# Side-chain swaps in a minibinder against a DinB-like protein

The binder covers a mixed surface on a DinB-like domain-containing protein from Chloroflexota: a short strand bearing polar and hydrophobic side chains, neighbouring helices, and loops with acidic residues.

Target sequence: MTSRKQAILDRLAESRTYLDQVLDQVGDRWEQQVYSDGLGWTVRQLVAHLADAERGHYLQVTNIAEGKDLIPEDFDVERYNKRVTEKTADVTPTQAREQLATYRQQLNDWLAQLDEAKLDQKGRHASLQIMTVEQILGILSAHEHTHAADIAKALNITL

Starting minibinder, 69 residues: SELEEAERLIERLVEEGLISQLLYRKVGDRYIATVYFRDEKTGKRKRVRFTLTKEQKDELSEEYFEYLY

Here is the predicted structure of the unmutated complex.
């Protein structure tokens, strides 16, 4: 395992540990709103979004490593997230957390086998910025941490 | 310019620990940048939008990379 890949794995593990610690304190409050703007996500909806974001980032980095470009230049992430929220209306907290774990294992397994030179491959991220594989994986962990922190604030969870 | 306004807002939000996310959507040849942040008085999340050229979007994104998405 190279130091670059290990650093990425460490940050991904850190954000997941923080998220899991927050979610273990949710109790029964899965339908409490975290955000009042935009889609108005509850805790459950936000976790379902995080599971889809994990899957989506995996697809982005695997395509970029193969020299392909998945994200169109007119990608509308807010519209996409609205469709995901509609499609995951019936996803339970347990199902969403299982999806997160499954997708993370898939990503970790792929990264472990990735040629380190591929970390420098560039492609379009869902933010419409051109990024390297390494940068996209950094965004994934930062995105997860930010949402986990917002859940903690909305529910007054102190770790 | 709208870039200068966006930079001034984000700089203050970063200094105060209030910024959450920076998102983009392409509209024609322009980019709508949405800045999500926490209102320090109410604790509620808010958003402000700016219309940028591609070059301005790229510049803002490089400066505030860690908040993208």
């Amino acid at each position: 395992m190279t130091s670059r890949k290990q650093a990425i794995l460490d940050r991904l593990a850190e954000s997941r540990t923080y998220l899991d610690q927050v979610l273990d304190q949710v109790g029964d409050r899965w339908e409490q709103q975290v955000y009042s703007d935009g889609l108005g996500w509850t805790v459950r909806q936000l976790v379902a979004h995080l599971a889809d974001a994990e899957r989506g980032h995996y697809l982005q980095v695997t395509n970029i490593a193969e020299g392909k470009d998945l994200i169109p230049e007119d990608f509308d992430v807010e519209r996409y997230n609205k469709r995901v929220t509609e499609k995951t209306a019936d996803v339970t907290p347990t199902q969403a957390r299982e999806q997160l774990a499954t997708y993370r294992q898939q990503l970790n397994d792929w990264l472990a086998q990735l040629d380190e030179a591929k970390l420098d491959q560039k492609g379009r991220h869902a933010s419409l910025q051109i990024m390297t594989v390494e940068q996209i994986l950094g965004i994934l962990s930062a995105h997860e941490h930010t949402h986990a922190a917002d859940i903690a604030k909305a529910l007054n969870i102190t770790l | 310019s709208e870039l200068e306004e966006a930079e001034r807002l984000i700089e203050r939000l970063v200094e105060e620990g209030l910024i959450s996310q920076l998102l983009y959507r392409k509209v024609g040849d322009r980019y709508i940048a949405t800045v999500y942040f926490r209102d320090e008085k109410t604790g509620k999340r808010k958003r402000v939008r700016f219309t940028l050229t591609k070059e301005q979007k790229d510049e803002l994104s490089e400066e505030y990379f860690e908040y993208l998405y």

All structures and binding effects described here are computed, not measured. Each design is made from and compared with the incumbent, the best design so far. Residues belong to the binder unless assigned to the target.

## Tyr36 to Asn, Ser61 to Ala

With Tyr36 to Asn and Ser61 to Ala, the complex is predicted to form less readily. Tyr36 in strand 2 hydrogen-bonds to target Glu78, and Ser61 in helix 2 to target Gln129. The variant has no reliable pose, but the shorter asparagine and hydroxyl-free alanine may forfeit these bonds.

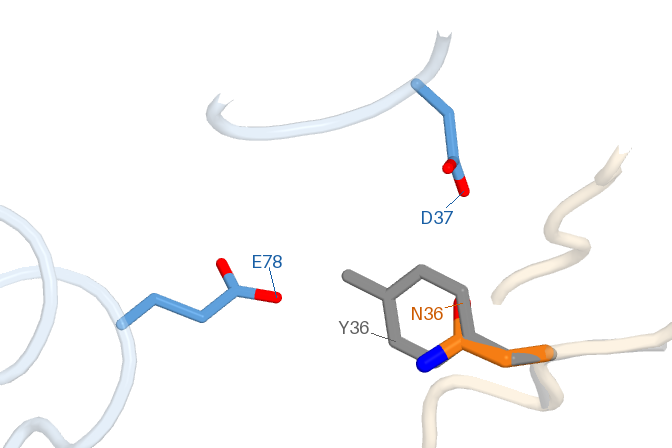
Tyr36 to Asn, overlaid on the incumbent's pose, with the old side chain gray, the new orange, and target Asp37 and Glu78 blue. In every panel, a dashed line is a polar contact in that particular model; the text goes by what most predictions agree on, which may be fewer bonds.

## Arg47 to His, Glu55 to Ala, Tyr69 to Phe

This mutant is classed as roughly neutral for predicted affinity and is not kept. In strand 3, His47 hydrogen-bonds to target Asp37, which arginine only grazes. Position 55 makes no steady contact. Terminal Phe69 retains most of tyrosine's packing, including target His57 and His143, suggesting the hydroxyl matters little in this pose.

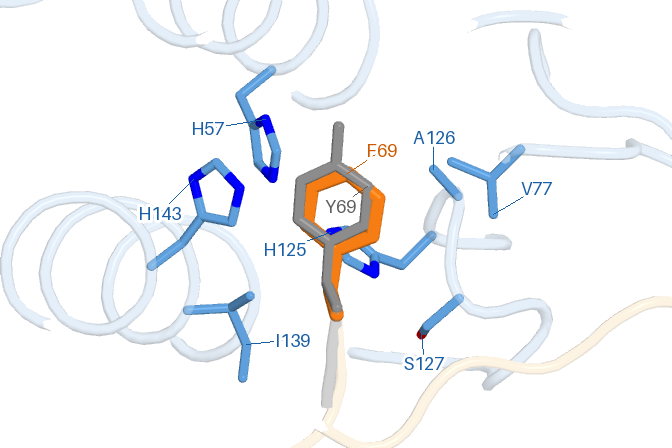
Tyr69 to Phe with target His57, Val77, His125 and His143.

## Ser20 to Leu, Tyr69 to Phe

For Ser20 to Leu with Tyr69 to Phe, the computed call is unfavorable, and no dependable pose emerges. Loop residue Ser20 skims target Thr146 and Asp150. Since the preceding design tolerates Phe69, a bulky hydrocarbon beside these polar residues is the likelier cause.

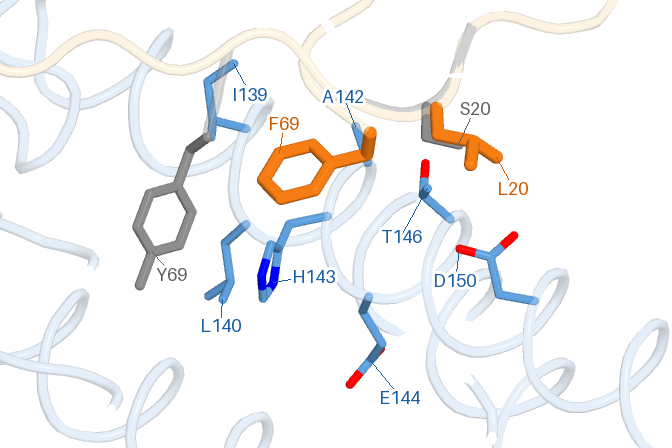
Tyr69 to Phe and Ser20 to Leu, overlaid near target His143, Thr146 and Asp150.

## Tyr31 to Ser, Arg49 to Tyr, Phe65 to Asp

The model predicts impaired binding for these swaps and cannot place the variant securely. In the incumbent, Tyr31 rests on target Leu128, Arg49 pairs with target Glu78, and Phe65 covers target Met131 and Ile139. Lost packing, lost charge pairing or a carboxylate against hydrophobic surface could each contribute.

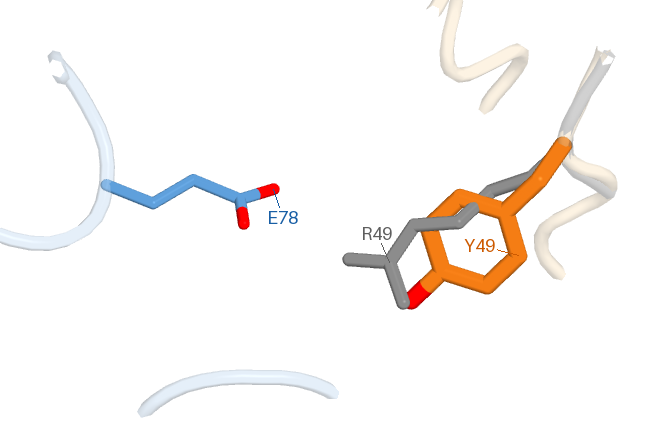
Arg49 to Tyr, overlaid near target Glu78.

## Glu7 to Leu, Tyr31 to Phe

In the modelled complex, this variant binds more favorably and becomes the incumbent. Position 7 in helix 1 has no steady target contact, and either ring at 31, in strand 2, meets target Leu128.

The pose shifts, however. In strand 1, Leu22 gains a backbone hydrogen bond to target Gln129 and Leu23 meets target Ser127, while helix 2 sheds some packing. Closer strand contact may explain the gain, though neither swap is isolated.

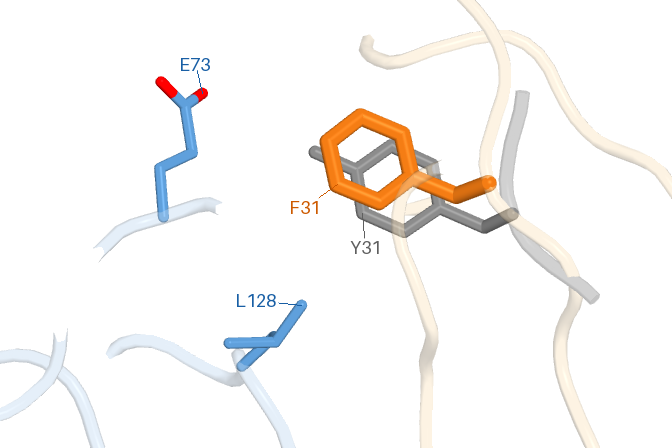
Tyr31 to Phe with target Glu73 and Leu128.

## Leu22 to Tyr, Tyr69 to Phe

Following Leu22 to Tyr and Tyr69 to Phe, the complex is predicted to be far less stable, with no trustworthy pose. A larger ring at 22 may crowd target Gln129. Tyr69 now hydrogen-bonds to the backbone of target Gln135, so its hydroxyl may matter more than before.

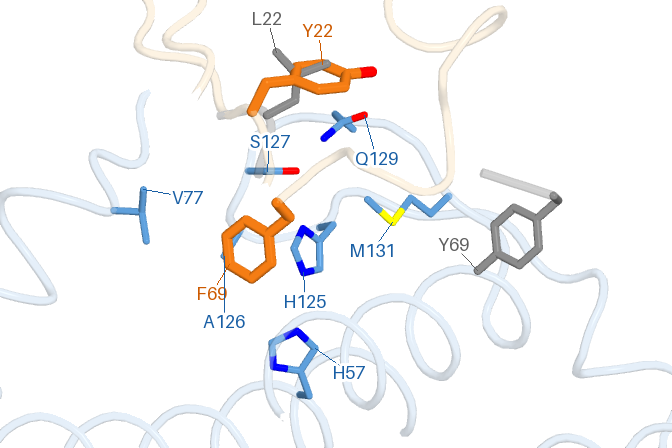
Tyr69 to Phe and Leu22 to Tyr, overlaid near target His125, Gln129 and Met131.

## Tyr24 to Phe, Leu68 to Gln, Tyr69 to Phe

If the binder takes these swaps, the complex is expected to form far less readily. Its geometry is unresolved. Tyr24 in strand 1 bonds backbone to backbone with target Ser127, which needs no hydroxyl. Losing the Tyr69 hydroxyl, or adding polarity where Leu68 brushes target Ile139, may be more costly.

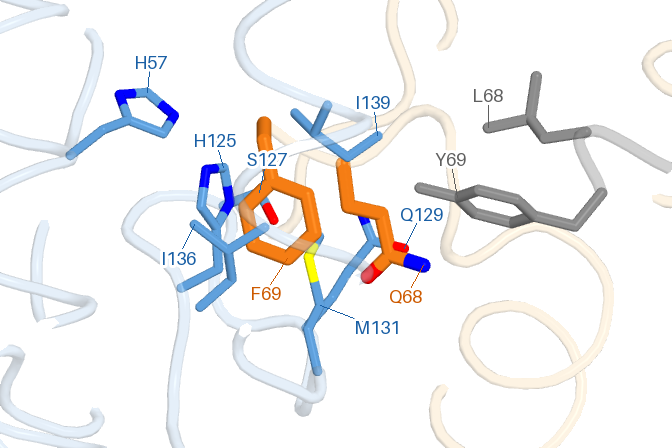
Tyr69 to Phe and Leu68 to Gln, overlaid near target Gln129, Met131 and Ile139.

## Tyr24 to Phe, Phe65 to Ile, Tyr67 to Leu

The prediction classes this mutant as strongly affinity-reducing. Tyr24 lies against target Leu128 and Gln129. In helix 2, Phe65 covers target Gln129, Met131 and Ile139, while Tyr67 has no steady target partner. Shrinking both helix residues might disturb packing, but without a credible pose the cause stays open.

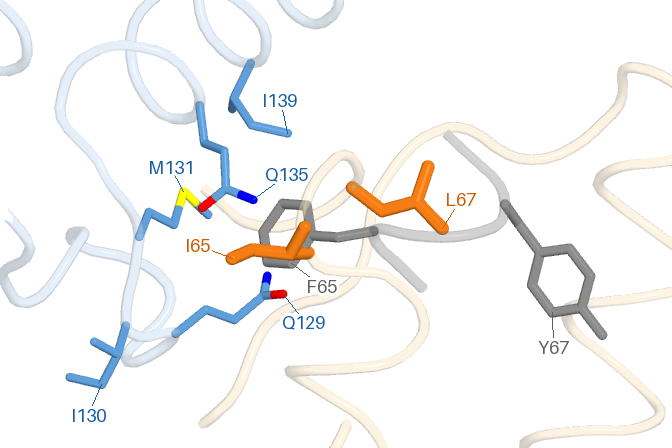
Phe65 to Ile and Tyr67 to Leu, overlaid near target Gln129, Met131 and Ile139.

## Ile19 to Pro, Tyr24 to Phe, Lys44 to Glu

The computed call on these swaps is favorable, and all are carried forward. Phe24 preserves tyrosine's backbone bond and packing. Glu44 in strand 3 gains a hydrogen bond to target Ser36, and Ser61 gains one to target Gln129. Pro19 grazes target Thr146 and may stiffen its loop. These contributions cannot be separated.

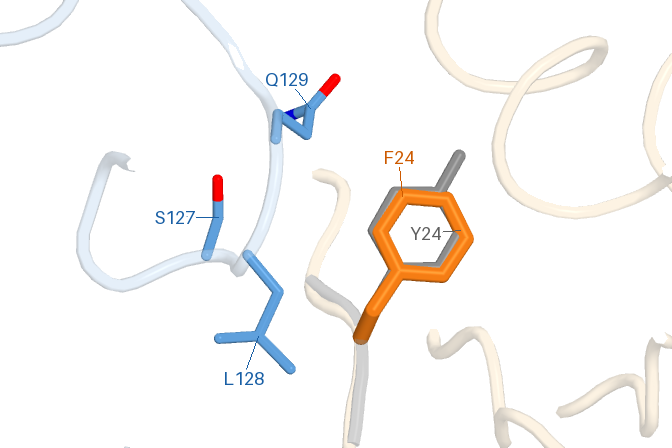
Tyr24 to Phe with target Ser127, Leu128 and Gln129.

## Glu2 to Gln, Val14 to Ala, Lys54 to Arg

The model predicts improved binding for this design, which becomes the incumbent. Positions 2 and 14 in helix 1 make no steady target contact. Arg54 in helix 2 forms a salt bridge with target Glu73 that lysine lacks. Its longer reach and broad guanidinium group plausibly account for the gain.

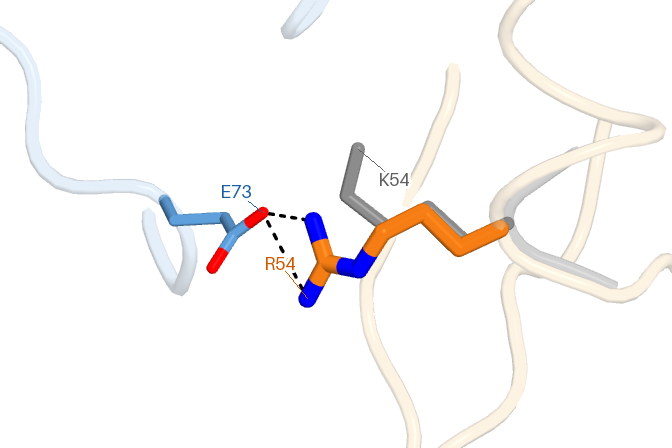
Lys54 to Arg with target Glu73.

## Arg47 to Leu, Ser61 to Thr

With Arg47 to Leu and Ser61 to Thr, modelled binding is far less favorable than the incumbent's. Arg47 now forms a salt bridge with target Asp37, which uncharged leucine cannot keep. Thr61 touches target Gln129 without serine's hydrogen bond, perhaps because its methyl group reorients the hydroxyl. Either loss could matter.

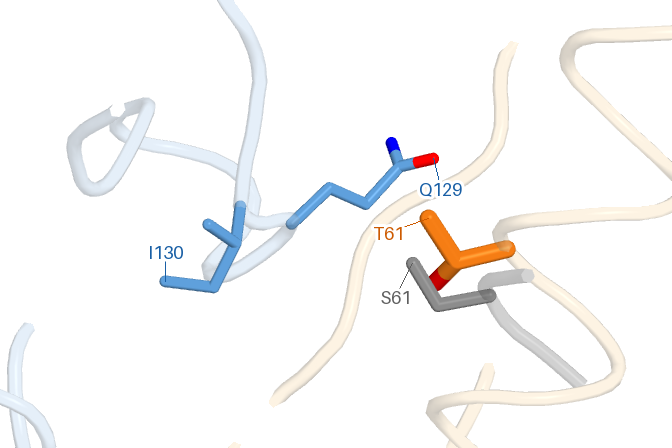
Ser61 to Thr with target Gln129 and Ile130.

## Phe24 to Tyr, Lys57 to Phe, Phe65 to Gln

Following these swaps, the predicted complex is much less stable. Position 24 keeps its contacts, but Phe57 in helix 2 loses lysine's hydrogen bond to the backbone of target Leu128. Gln65 hydrogen-bonds to target Gln135 and leaves target Met131. The new bond apparently cannot compensate, particularly as Leu22 and Ser61 lose theirs to target Gln129.

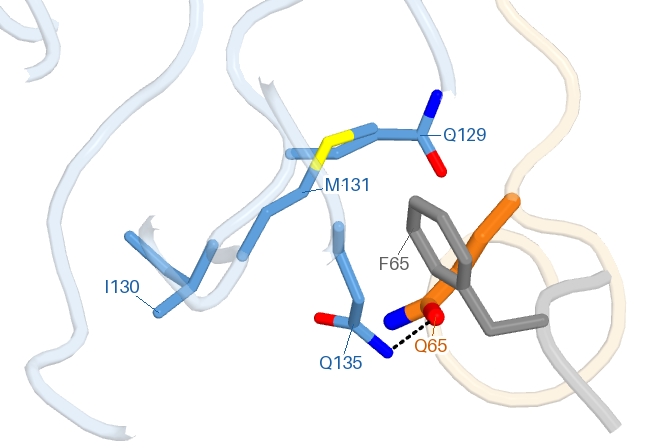
Phe65 to Gln with target Gln129, Met131 and Gln135.

## Lys26 to Gln, Arg54 to Lys

With Lys26 to Gln and Arg54 to Lys, the complex is expected to form much less readily. Lys26 in strand 1 lies against target Glu73, which glutamine scarcely reaches, and Lys54 drops the salt bridge to that residue. Together the swaps probably deprive this carboxylate of positive partners.

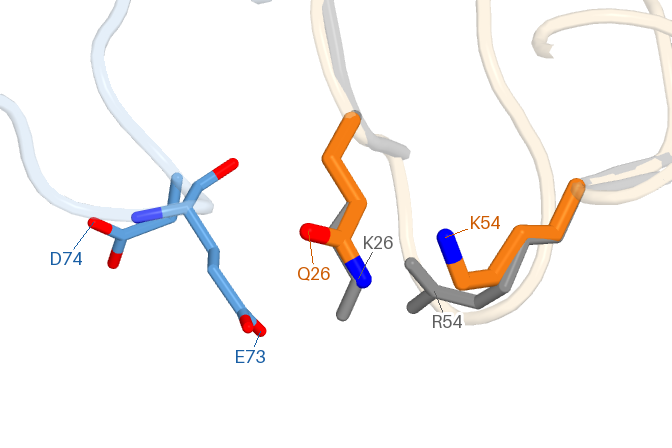
Lys26 to Gln and Arg54 to Lys with target Glu73 and Asp74.

## Lys26 to Tyr, Leu68 to Trp

This mutant is predicted to be affinity-reducing. Tyr26 still rests on target Glu73, but offers no complementary charge. Trp68, despite its size, loses leucine's faint contact with target Ile139. Either the missing charge or poorly accommodated bulk may be responsible.

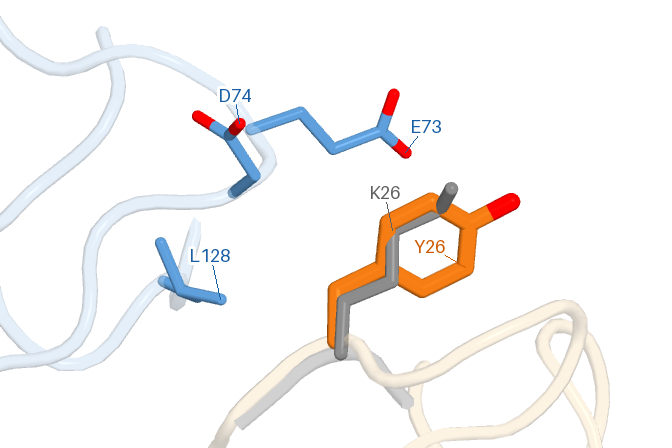
Lys26 to Tyr with target Glu73, Asp74 and Leu128.

## Phe24 to Leu, Arg47 to Gln, Tyr69 to Asp

The computed verdict on these swaps is strongly unfavorable. Leu24 retains the strand contacts, but Gln47 loses the salt bridge to target Asp37, and Asp69 gives up light contact with target Gln135 and Gly138. Lys57 also loses its bond to target Leu128. Neutralizing position 47 is again a plausible contributor.

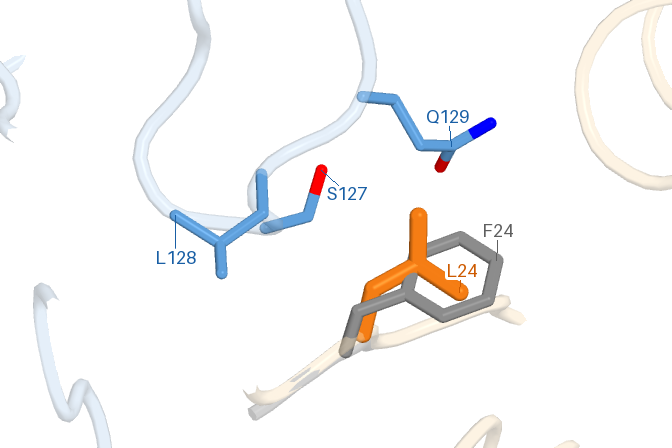
Phe24 to Leu with target Ser127, Leu128 and Gln129.

## Phe31 to Lys, Arg45 to Ile

For Phe31 to Lys and Arg45 to Ile, the model predicts severely impaired binding. Ile45 in strand 3 still meets target Tyr35. Phe31 now lies against target Glu73, and lysine fails to hold that contact despite its charge. The Arg54 salt bridge also disappears, suggesting the ring helps position the glutamate.

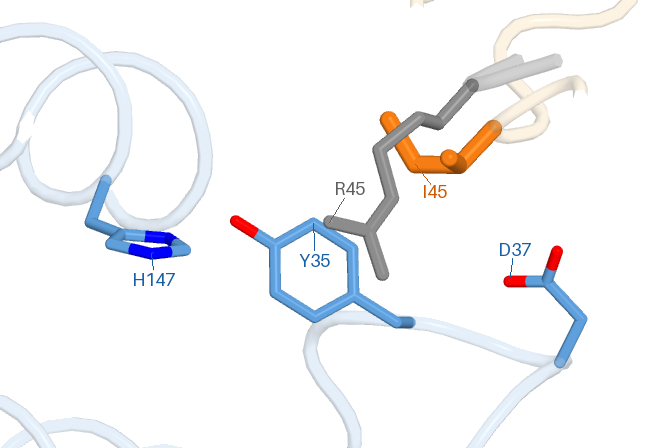
Arg45 to Ile with target Tyr35, Asp37 and His147.

## Lys26 to Asn, Phe31 to Ile, Tyr64 to Phe

In the modelled complex, this variant binds less favorably than the incumbent. Asn26 gains a hydrogen bond to the backbone of target Glu73, and either ring at 64 only brushes target Gln129. Ile31 makes no steady contact and the Arg54 bridge again vanishes, consistent with a supporting role for Phe31.

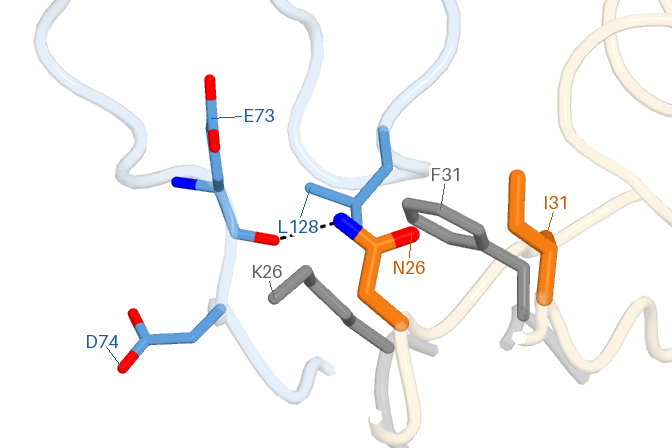
Lys26 to Asn and Phe31 to Ile with target Glu73, Asp74 and Leu128.

## Leu23 to Tyr, Phe65 to Ile

Following Leu23 to Tyr and Phe65 to Ile, the complex is predicted to be far more stable, and both swaps are kept. Tyr23 meets target Val77 and Ser127 as leucine does, perhaps covering them more fully. Ile65 confines its packing to target Met131, and Tyr69 regains its hydrogen bond to the backbone of target Gln135. Ile65 also appears in an earlier, much poorer design, so its value may depend on context.

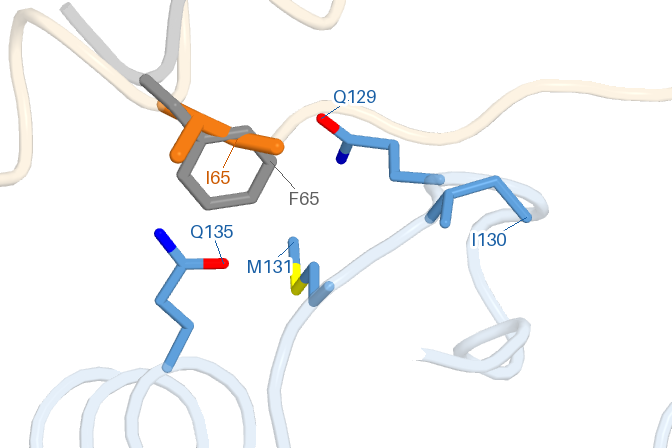
Phe65 to Ile with target Gln129, Met131 and Gln135.

## Leu22 to Arg, Tyr23 to Phe, Phe24 to Ala

If the binder takes these swaps, the complex is predicted to form far less readily, and no convincing pose remains. In the incumbent, these residues run along target Ser127 to Gln129. Adding charge at 22, removing a hydroxyl at 23 and deleting the ring at 24 may together unsettle that pairing.

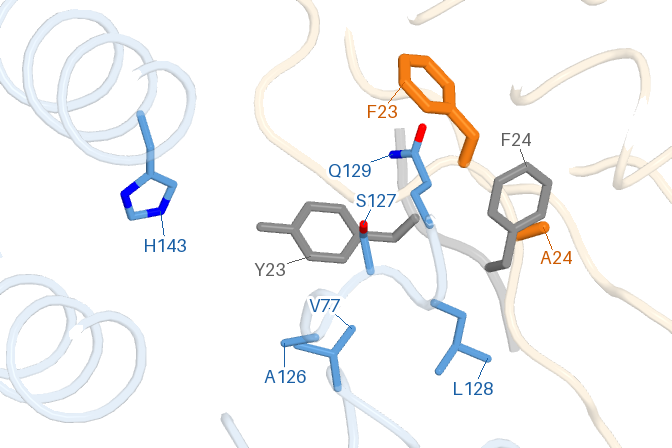
Phe24 to Ala and Tyr23 to Phe, overlaid near target Val77, Ser127, Leu128 and Gln129.

## The resulting binder and the target's preferences

The best design overall is the one that adds Tyr23 and Ile65 to the retained Gln2, Leu7, Ala14, Pro19, Phe24, Phe31, Glu44 and Arg54. Its predicted binding is far better than the starting binder's, and its interface is confidently modelled.

Final sequence: SQLEEALRLIERLAEEGLPSQLYFRKVGDRFIATVYFRDEKTGERKRVRFTLTREQKDELSEEYIEYLY

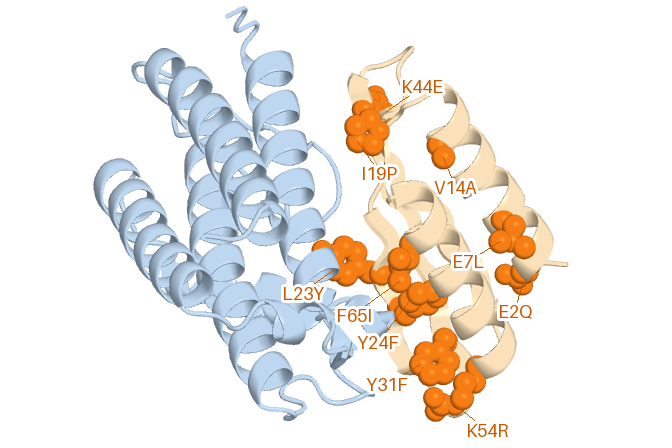
The final complex, with the target pale blue, the binder pale orange and side chains that differ from the start as orange spheres.

The predictions favor a binder strand whose backbone hydrogen-bonds to target Ser127 and Gln129, with hydrophobic or aromatic side chains at 22 to 24. Alongside it they favor Lys57 and Ser61 as hydrogen-bond partners for target Leu128 and Gln129, a hydrophobic residue at 65 on target Met131, and Tyr69 reaching the backbone of target Gln135 and Ile139.

Across the acidic surface, they favor arginines: Arg54 at target Glu73, flanked by Lys26 and Phe31, Arg47 at target Asp37 and Glu78, and Arg49, with Tyr36, at target Glu78. Arg38 pairs with target Asp150 but is never varied.

Because the swaps come in groups, individual preferences remain inferences. Within that limit, the predictions argue against neutralizing the basic partners of these acids, removing the ring at 31, placing polar residues at 65, or stripping bulk from strand 1.